Q: How does an antibody grip a site where exposed hydrophobic side chains sit right beside acidic and basic ones? The target is UPF0235 protein CK551_01920, from Planctomycetota.

Target sequence: MPKIALHPDGLVLSIRVQPGARKNSIHGVHDGALKVSVQAAPEDGKANDAIMELLKKSLSIKRNQIEMLSGQTSRNKKILIRELKLEELAQKIHTLI

Starting antibody Fv: VH: QVQLQQSGPELVRPGASVKISCKASGYTFTSYLMNWVKQRPGQGLEWIGWISPRSGNTKYNEKFKGKATLTVDKSSSTAFMQLSSLTSEDSAVYFCATQIYRYLTYWGQGTTVTVSS VL: DIVMTQAAFSNPVTLGTSASISCRSSKSVTYSEEIILLYWYLQRPGQSPQLLIYRGSIRFSGVPDRFSGSGSGTDFALRISRVEAEDVGVYYCGQGLASPDTFGTGTKLELK

Modelled complex:
Amino acid sequence: MPKIALHPDGLVLSIRVQPGARKNSIHGVHDGALKVSVQAAPEDGKANDAIMELLKKSLSIKRNQIEMLSGQTSRNKKILIRELKLEELAQKIHTLI
Amino acid sequence: QVQLQQSGPELVRPGASVKISCKASGYTFTSYLMNWVKQRPGQGLEWIGWISPRSGNTKYNEKFKGKATLTVDKSSSTAFMQLSSLTSEDSAVYFCATQIYRYLTYWGQGTTVTVSS
Amino acid sequence: DIVMTQAAFSNPVTLGTSASISCRSSKSVTYSEEIILLYWYLQRPGQSPQLLIYRGSIRFSGVPDRFSGSGSGTDFALRISRVEAEDVGVYYCGQGLASPDTFGTGTKLELK
């Protein structure tokens, strides 16, 4: 299971991104971070948009529940997820890894 | 100083609806979930649900789906709960409570709803 | 739903002595042994609940240091040292790990 941290506004999920992959997918955990692959190239906002859409869809949450807190230009990103209990997020992630 | 001011007591007949208000001050209303909690006399606390003033999203305890409807008015910093199809089981004190830092931090003074024939 | 269990009454206490209130959850409210989503509230007579302790052991702002929380997993306690008259009321534990939020039925603290 990836590390889930508490935040005043929700829960923080660490992700490790592999851009330029053949498919958009969520697969496994590396060093406490959820591993995420996206097809989009790393140097523009398309990779970040693809990551957010993949997370939204895979976790079955609304776009307004999810925000990138840090790592906009890094493969190590921190994602804020609002309006979700910790157990709910943990269960959703468990089904993906 | 955070303050949640709830509307006054309600005496209603079975089958009617009632709408309770909760006016917030002393914090950024849109930043935190507003929760509602039921307390019957001599009983514990039951969580009803929350509404996000930021997004309009809601979450309900399954026990209260169809009974409670949560709304907000951002311009007046006021949250509302409507209870429908009232029965004697709905007679209780109802609290609003802010969810700051993932816990119910500040509570309103409570609104007593009495359902009688 | 996670059931929170409390005894309805504490042993009556003398002013200035210690009291302890227990809470047990039907399922762990500790995530990854680091995050405890257990809370303590006091409801004084005629008042709304007020937050005392969050994350199992952290006092909320303005709460005197004679209140302390302990425990993990499924077994928790609230300890009140040097009990004062203003401490009379009903103490609730609650959990925020899983939806729905759930609370114990409350433990009434009484003075001798």

A: It has to cover the greasy patches without stranding charges or backbone groups that would otherwise bond to water. All structures here are predicted, and the binding outcomes are computed from them, not measured. H: and L: mark the antibody's heavy and light chains, and unprefixed residues are the target's. Numbering is sequential along each chain. Each candidate is compared with the baseline, the best design so far.

Q: The first candidate is H:Y101F+L:L37K. H:Tyr101, in CDR-H3, rests on Pro8, and L:Leu37, in CDR-L1, on Leu86. What happens?

A: The pair is predicted to weaken binding greatly, and no reliable pose emerges. Placing a charge against Leu86 is a plausible cause, though the edits are not separated.

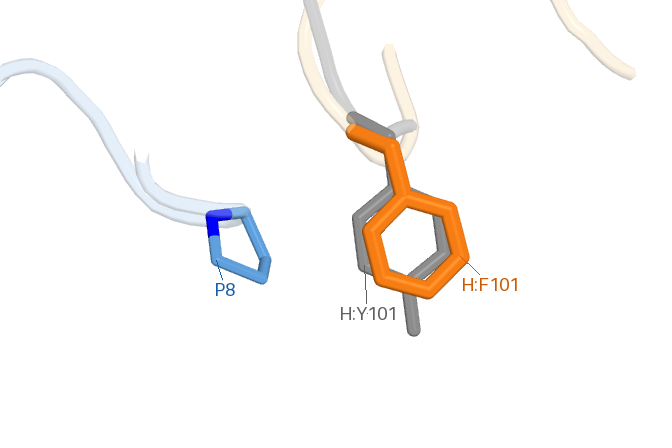
H:Y101F near Pro8, overlaid on the earlier pose, with the old side chain gray, the new one orange and target residues blue. Here and below, any dashes link polar atoms that lie close in one sampled model; the text follows the consensus of the predictions, so the two can differ.

Q: What about L:A98N+L:S99H in CDR-L3? L:Ala98 contacts Glu87, while L:Ser99 only grazes Lys85 and Glu88.

A: Predicted binding weakens sharply, again without a trustworthy pose. The loop may lack room for larger side chains.

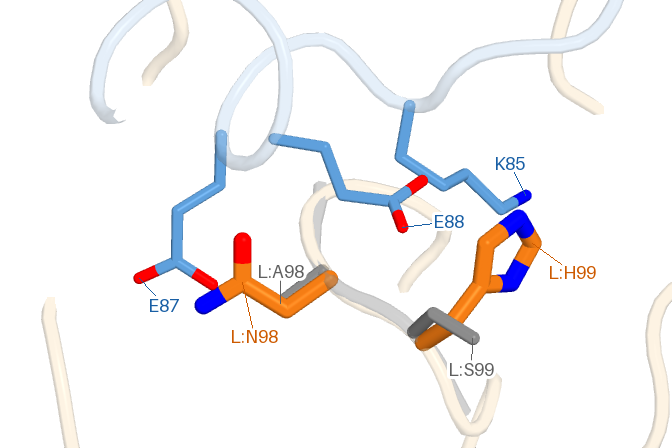
L:A98N+L:S99H overlaid on the earlier pose, near Lys85, Glu87 and Glu88.

Q: L:Ile35, in CDR-L1, lies against Leu6 and Leu86. How does L:I35N fare?

A: It is predicted to strengthen binding and becomes the baseline. L:Asn35 keeps Leu86 and hydrogen-bonds to the backbone of Ile4, although L:Leu37 slips off Leu86. The amide probably satisfies an exposed strand edge, which isoleucine's side chain cannot do.

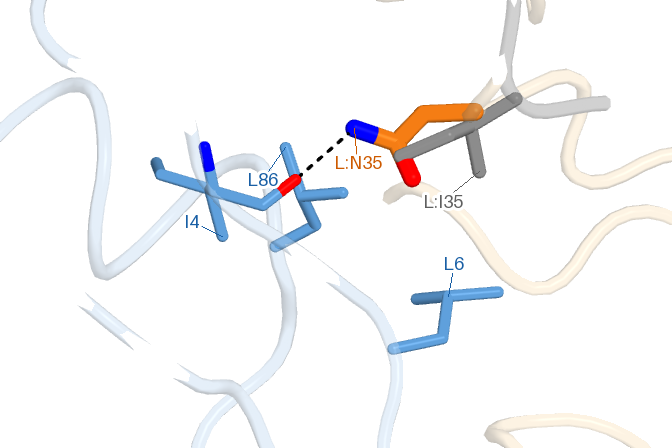
L:I35N with Ile4, Leu6 and Leu86.

Q: And H:Y101F+L:Y31F? H:Tyr101 now covers Leu6, His7 and Pro8, with a backbone bond to Pro8. L:Tyr31, in CDR-L1, meets Ile4, Leu86 and Ala90.

A: Predicted binding hardly changes, so the baseline stays. Both rings keep those contacts, while H:Arg102 loses Leu11. The hydroxyls seem dispensable here, which points to L:L37K as the first candidate's problem.

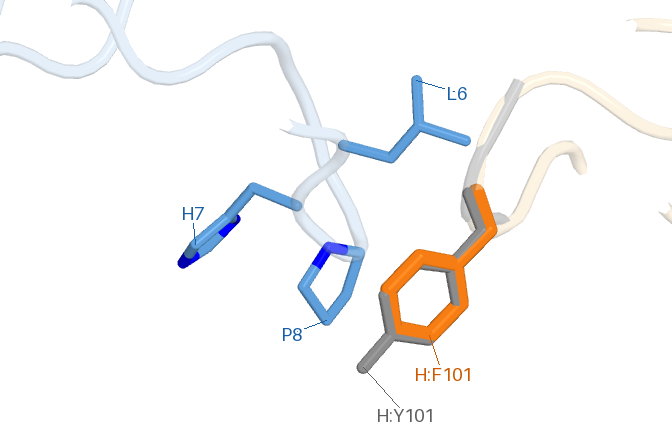
H:Y101F with Leu6, His7 and Pro8.

Q: What does H:Y101V do to that same tyrosine's hold on Leu6, His7 and Pro8?

A: This edit is predicted to weaken binding. Valine reaches Leu6 and Pro8 but loses His7 and the backbone bond, and neighboring H:Ile100 leaves Pro8. A flat ring may fit this surface better than a short, branched side chain.

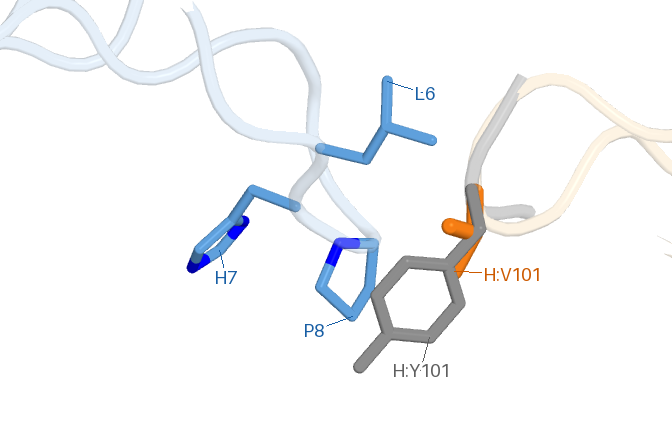
H:Y101V beside Leu6, His7 and Pro8.

Q: In CDR-H2, H:Asn57 hydrogen-bonds to Lys62 and Glu83. What comes of H:N57D?

A: Weaker binding is predicted. Aspartate forms a salt bridge with Lys62 but also sits close to Glu83. Repulsion likely outweighs the gain, whereas a neutral amide can serve both neighbors.

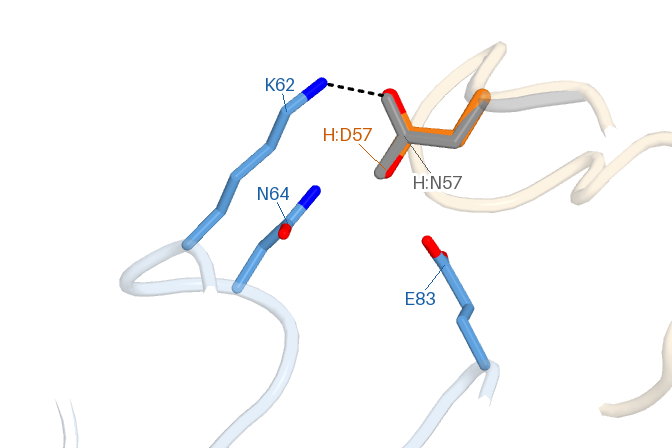
H:N57D with Lys62, Asn64 and Glu83.

Q: L:A98H replaces the alanine touching Glu87. What is the result?

A: The prediction is that it weakens binding. Histidine hydrogen-bonds to Glu87, but that residue loses its salt bridge with L:Lys27 and its backbone bond with L:Leu97. The extra bulk may shift the loop, as it might have with asparagine.

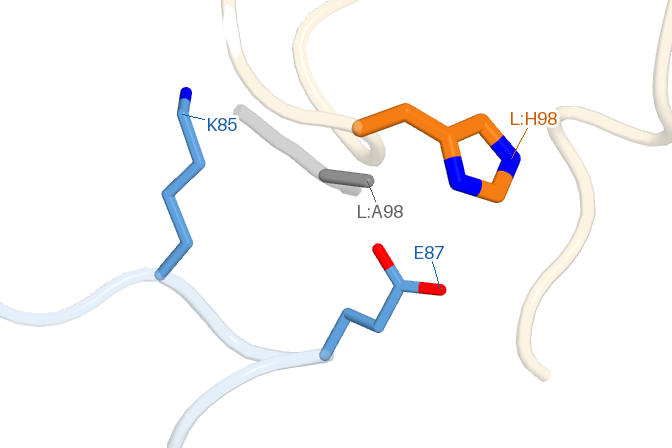
L:A98H with Lys85 and Glu87.

Q: Take H:Y101H+L:L97F. H:Tyr101 spans Leu6 to Pro8. L:Leu97, in CDR-L3, contacts Leu86 and Glu87 and bonds to the Glu87 backbone.

A: Together they are predicted to strengthen binding, and both enter the baseline. L:Phe97 preserves the leucine's contacts, while H:His101 keeps only Pro8 and loses its backbone bond. The larger ring at L:97 may cover Leu86 better, but the contacts do not explain the gain, and neither edit can be credited alone.

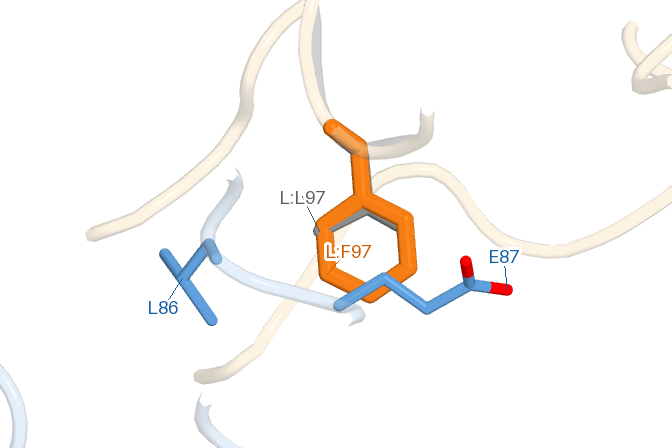
L:L97F against Leu86 and Glu87.

Q: H:Tyr32, in CDR-H1, leans on Pro8. Does H:Y32F matter?

A: Binding is predicted to stay about the same, and the tyrosine remains. Phenylalanine also meets Pro8, suggesting that the ring supplies this contact.

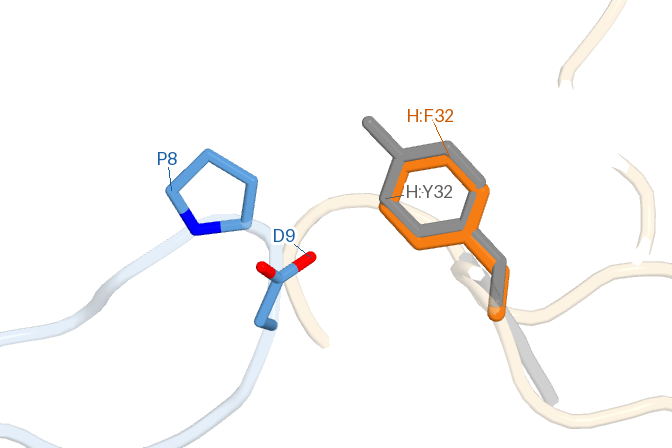
H:Y32F near Pro8 and Asp9.

Q: How about H:W50T+L:F97M? H:Trp50, in CDR-H2, lies against Glu83, and L:Phe97 against Leu86 and Glu87.

A: This candidate is predicted to weaken binding severely. Methionine retains the ring's contacts, but threonine makes no lasting contact, and H:Asn57 no longer nestles against Glu83. Losing tryptophan's broad face is the likelier cause, though it is not isolated.

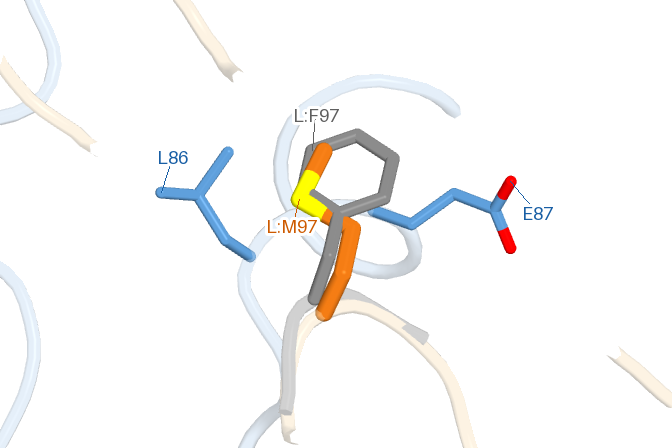
L:F97M with Leu86 and Glu87.

Q: H:Arg102, in CDR-H3, touches Gly10 and Leu11 and hydrogen-bonds to the Leu84 backbone. What follows from H:R102Q?

A: Predicted binding strengthens, making this the baseline. Glutamine keeps Leu11 and the Leu84 bond, H:Ile100 returns to Pro8, and H:His101 gains Leu6 and His7. A neutral side chain probably suits this leucine-rich spot near Lys85 better than a positive one.

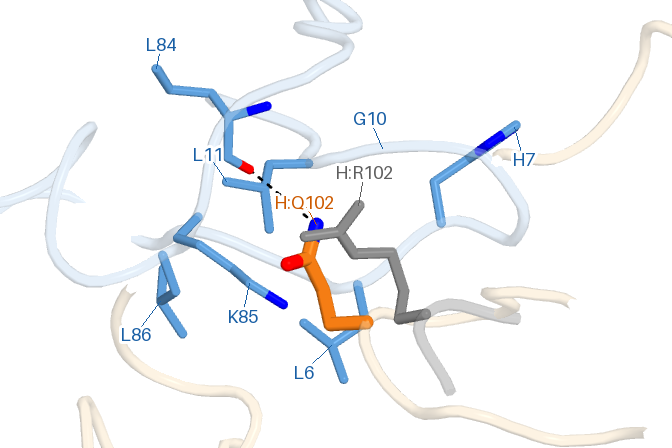
H:R102Q among residues including Leu11, Leu84 and Lys85.

Q: And H:Q102H, replacing the glutamine that holds Leu11 and Leu84?

A: No real change in binding is predicted, so glutamine stays. Histidine touches Leu6, Gly10 and Leu11 and bonds to the His7 and Gly10 backbones instead, while H:Ile100 and H:His101 give up contacts. These shifts may cancel.

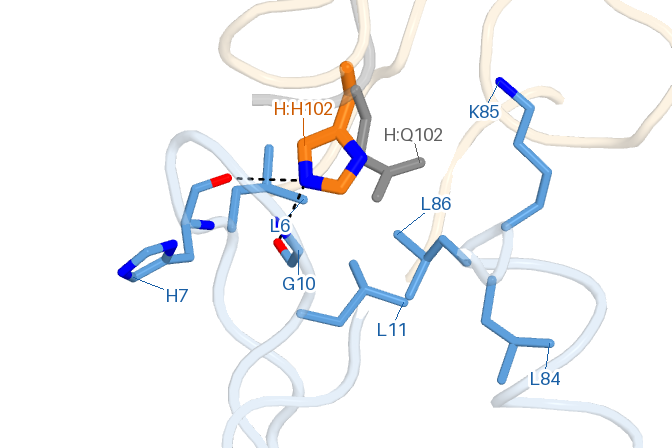
H:Q102H among residues including His7, Gly10 and Leu11.

Q: Consider H:S52Y+L:F97D. H:Ser52, in CDR-H2, hydrogen-bonds to Glu83, and L:Phe97 covers Leu86 and Glu87.

A: These edits are predicted to weaken binding drastically. Tyrosine bonds to Arg82 instead, and H:Arg54 loses its hold on Asn64, Arg82 and Glu83. Aspartate keeps only the backbone bond to Glu87. Crowding around Glu83 and uncovering Leu86 could each contribute.

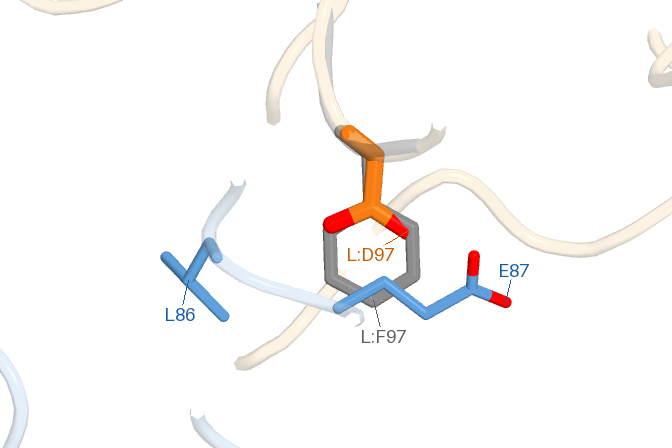
L:F97D beside Leu86 and Glu87.

Q: What of L:Y31I+L:G96W? L:Tyr31 now contacts Met1, Ile4, Leu86 and Ala90 and bonds to the Pro2 backbone. L:Gly96, in CDR-L3, just brushes Lys85.

A: Much weaker binding is predicted. Isoleucine keeps only Leu86 and Ala90. Tryptophan presses on Lys85, and H:Gln102 loses its Leu84 bond. Either the shorter reach or the added bulk could be responsible.

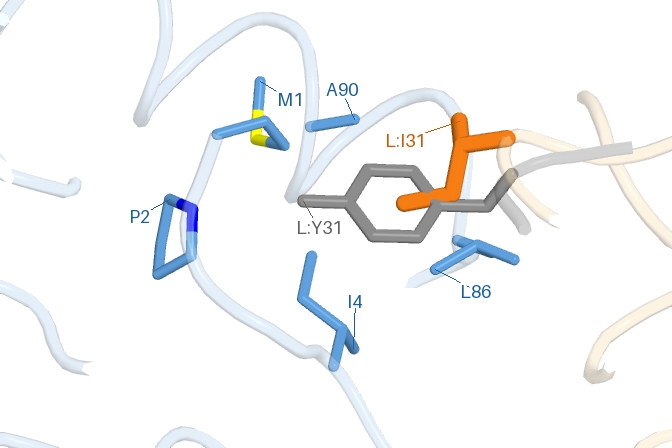
L:Y31I with Met1, Pro2, Ile4, Leu86 and Ala90.

Q: Suppose that glycine at the edge of Lys85 changes alone, as L:G96S?

A: Predicted binding holds level, and the edit is not kept. Serine also only skims Lys85, so it apparently fits without adding anything.

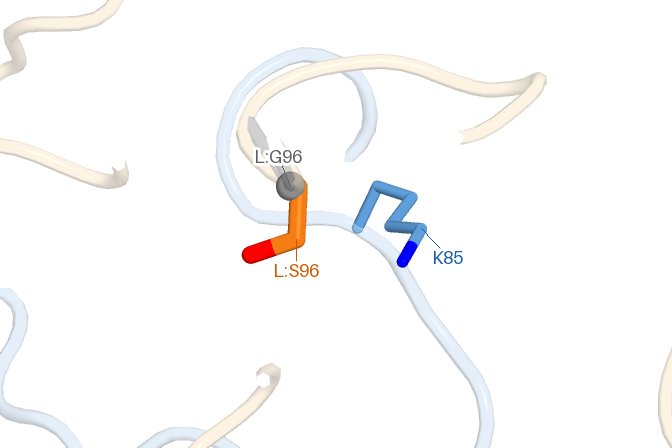
L:G96S near Lys85.

Q: L:Ser99 makes glancing contact with Lys85 too. What does L:S99A do?

A: It is predicted to leave binding essentially unchanged, and serine stays. Alanine is just as peripheral, so the hydroxyl seems to contribute little.

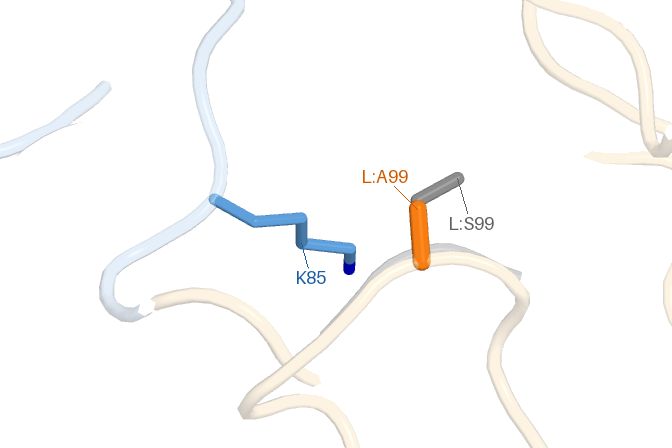
L:S99A near Lys85.

Q: L:Arg55, in CDR-L2, rests against Leu6. How does L:R55S turn out?

A: Binding is predicted to be similar, and the baseline stands. Serine has no persistent target contact, so the arginine's touch on Leu6 is probably worth little.

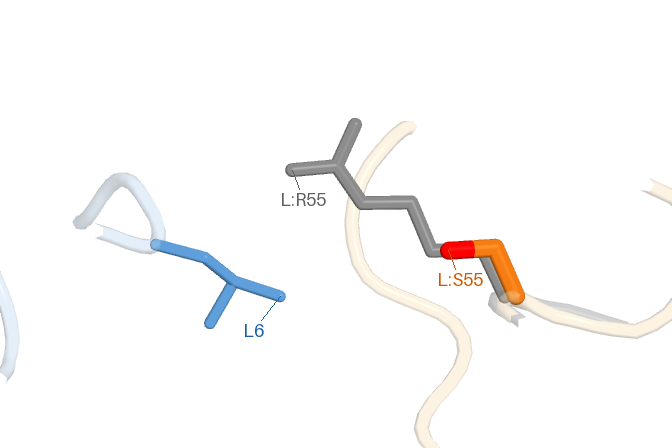
L:R55S near Leu6.

Q: Which design comes out best?

A: The one carrying L:I35N, H:Y101H+L:L97F and H:R102Q. It is predicted to bind far more strongly than the start, with a confidently modelled interface.

Final sequence: VH: QVQLQQSGPELVRPGASVKISCKASGYTFTSYLMNWVKQRPGQGLEWIGWISPRSGNTKYNEKFKGKATLTVDKSSSTAFMQLSSLTSEDSAVYFCATQIHQYLTYWGQGTTVTVSS VL: DIVMTQAAFSNPVTLGTSASISCRSSKSVTYSEENILLYWYLQRPGQSPQLLIYRGSIRFSGVPDRFSGSGSGTDFALRISRVEAEDVGVYYCGQGFASPDTFGTGTKLELK

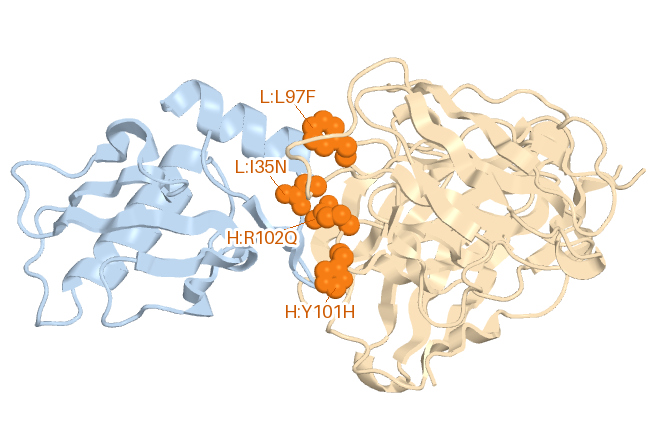
The final complex, with the target pale blue, the antibody pale orange and side chains that differ from the start as orange spheres.

Q: What does this target want from a binder?

A: The predictions favor hydrophobic cover for the patch around Ile4, Leu6 and Leu86, with an aromatic ring at L:31, leucine at L:37 and a large nonpolar side chain at L:97. Around Pro8, they favor rings at H:32 and H:101. Where the target's backbone is exposed, they favor neutral hydrogen-bonding side chains: asparagine at L:35, and glutamine or histidine at H:102.

Glu83 is held by H:Trp50, H:Ser52, H:Arg54, H:Ser55 and H:Asn57. Salt bridges from H:Lys59 to Glu88 and from L:Asp101 to Lys85 complete the modelled interface, though no candidate tests them.

The predictions argue against an acid beside Glu83, valine at H:101 and bulk at L:98. Less certainly, because the edits come in pairs, they disfavor charges against Leu86, shrinking H:Trp50 or L:Tyr31, and large side chains at H:52, L:96 or L:99. A new hydrogen bond or salt bridge appears to pay only when it costs the surrounding contacts little.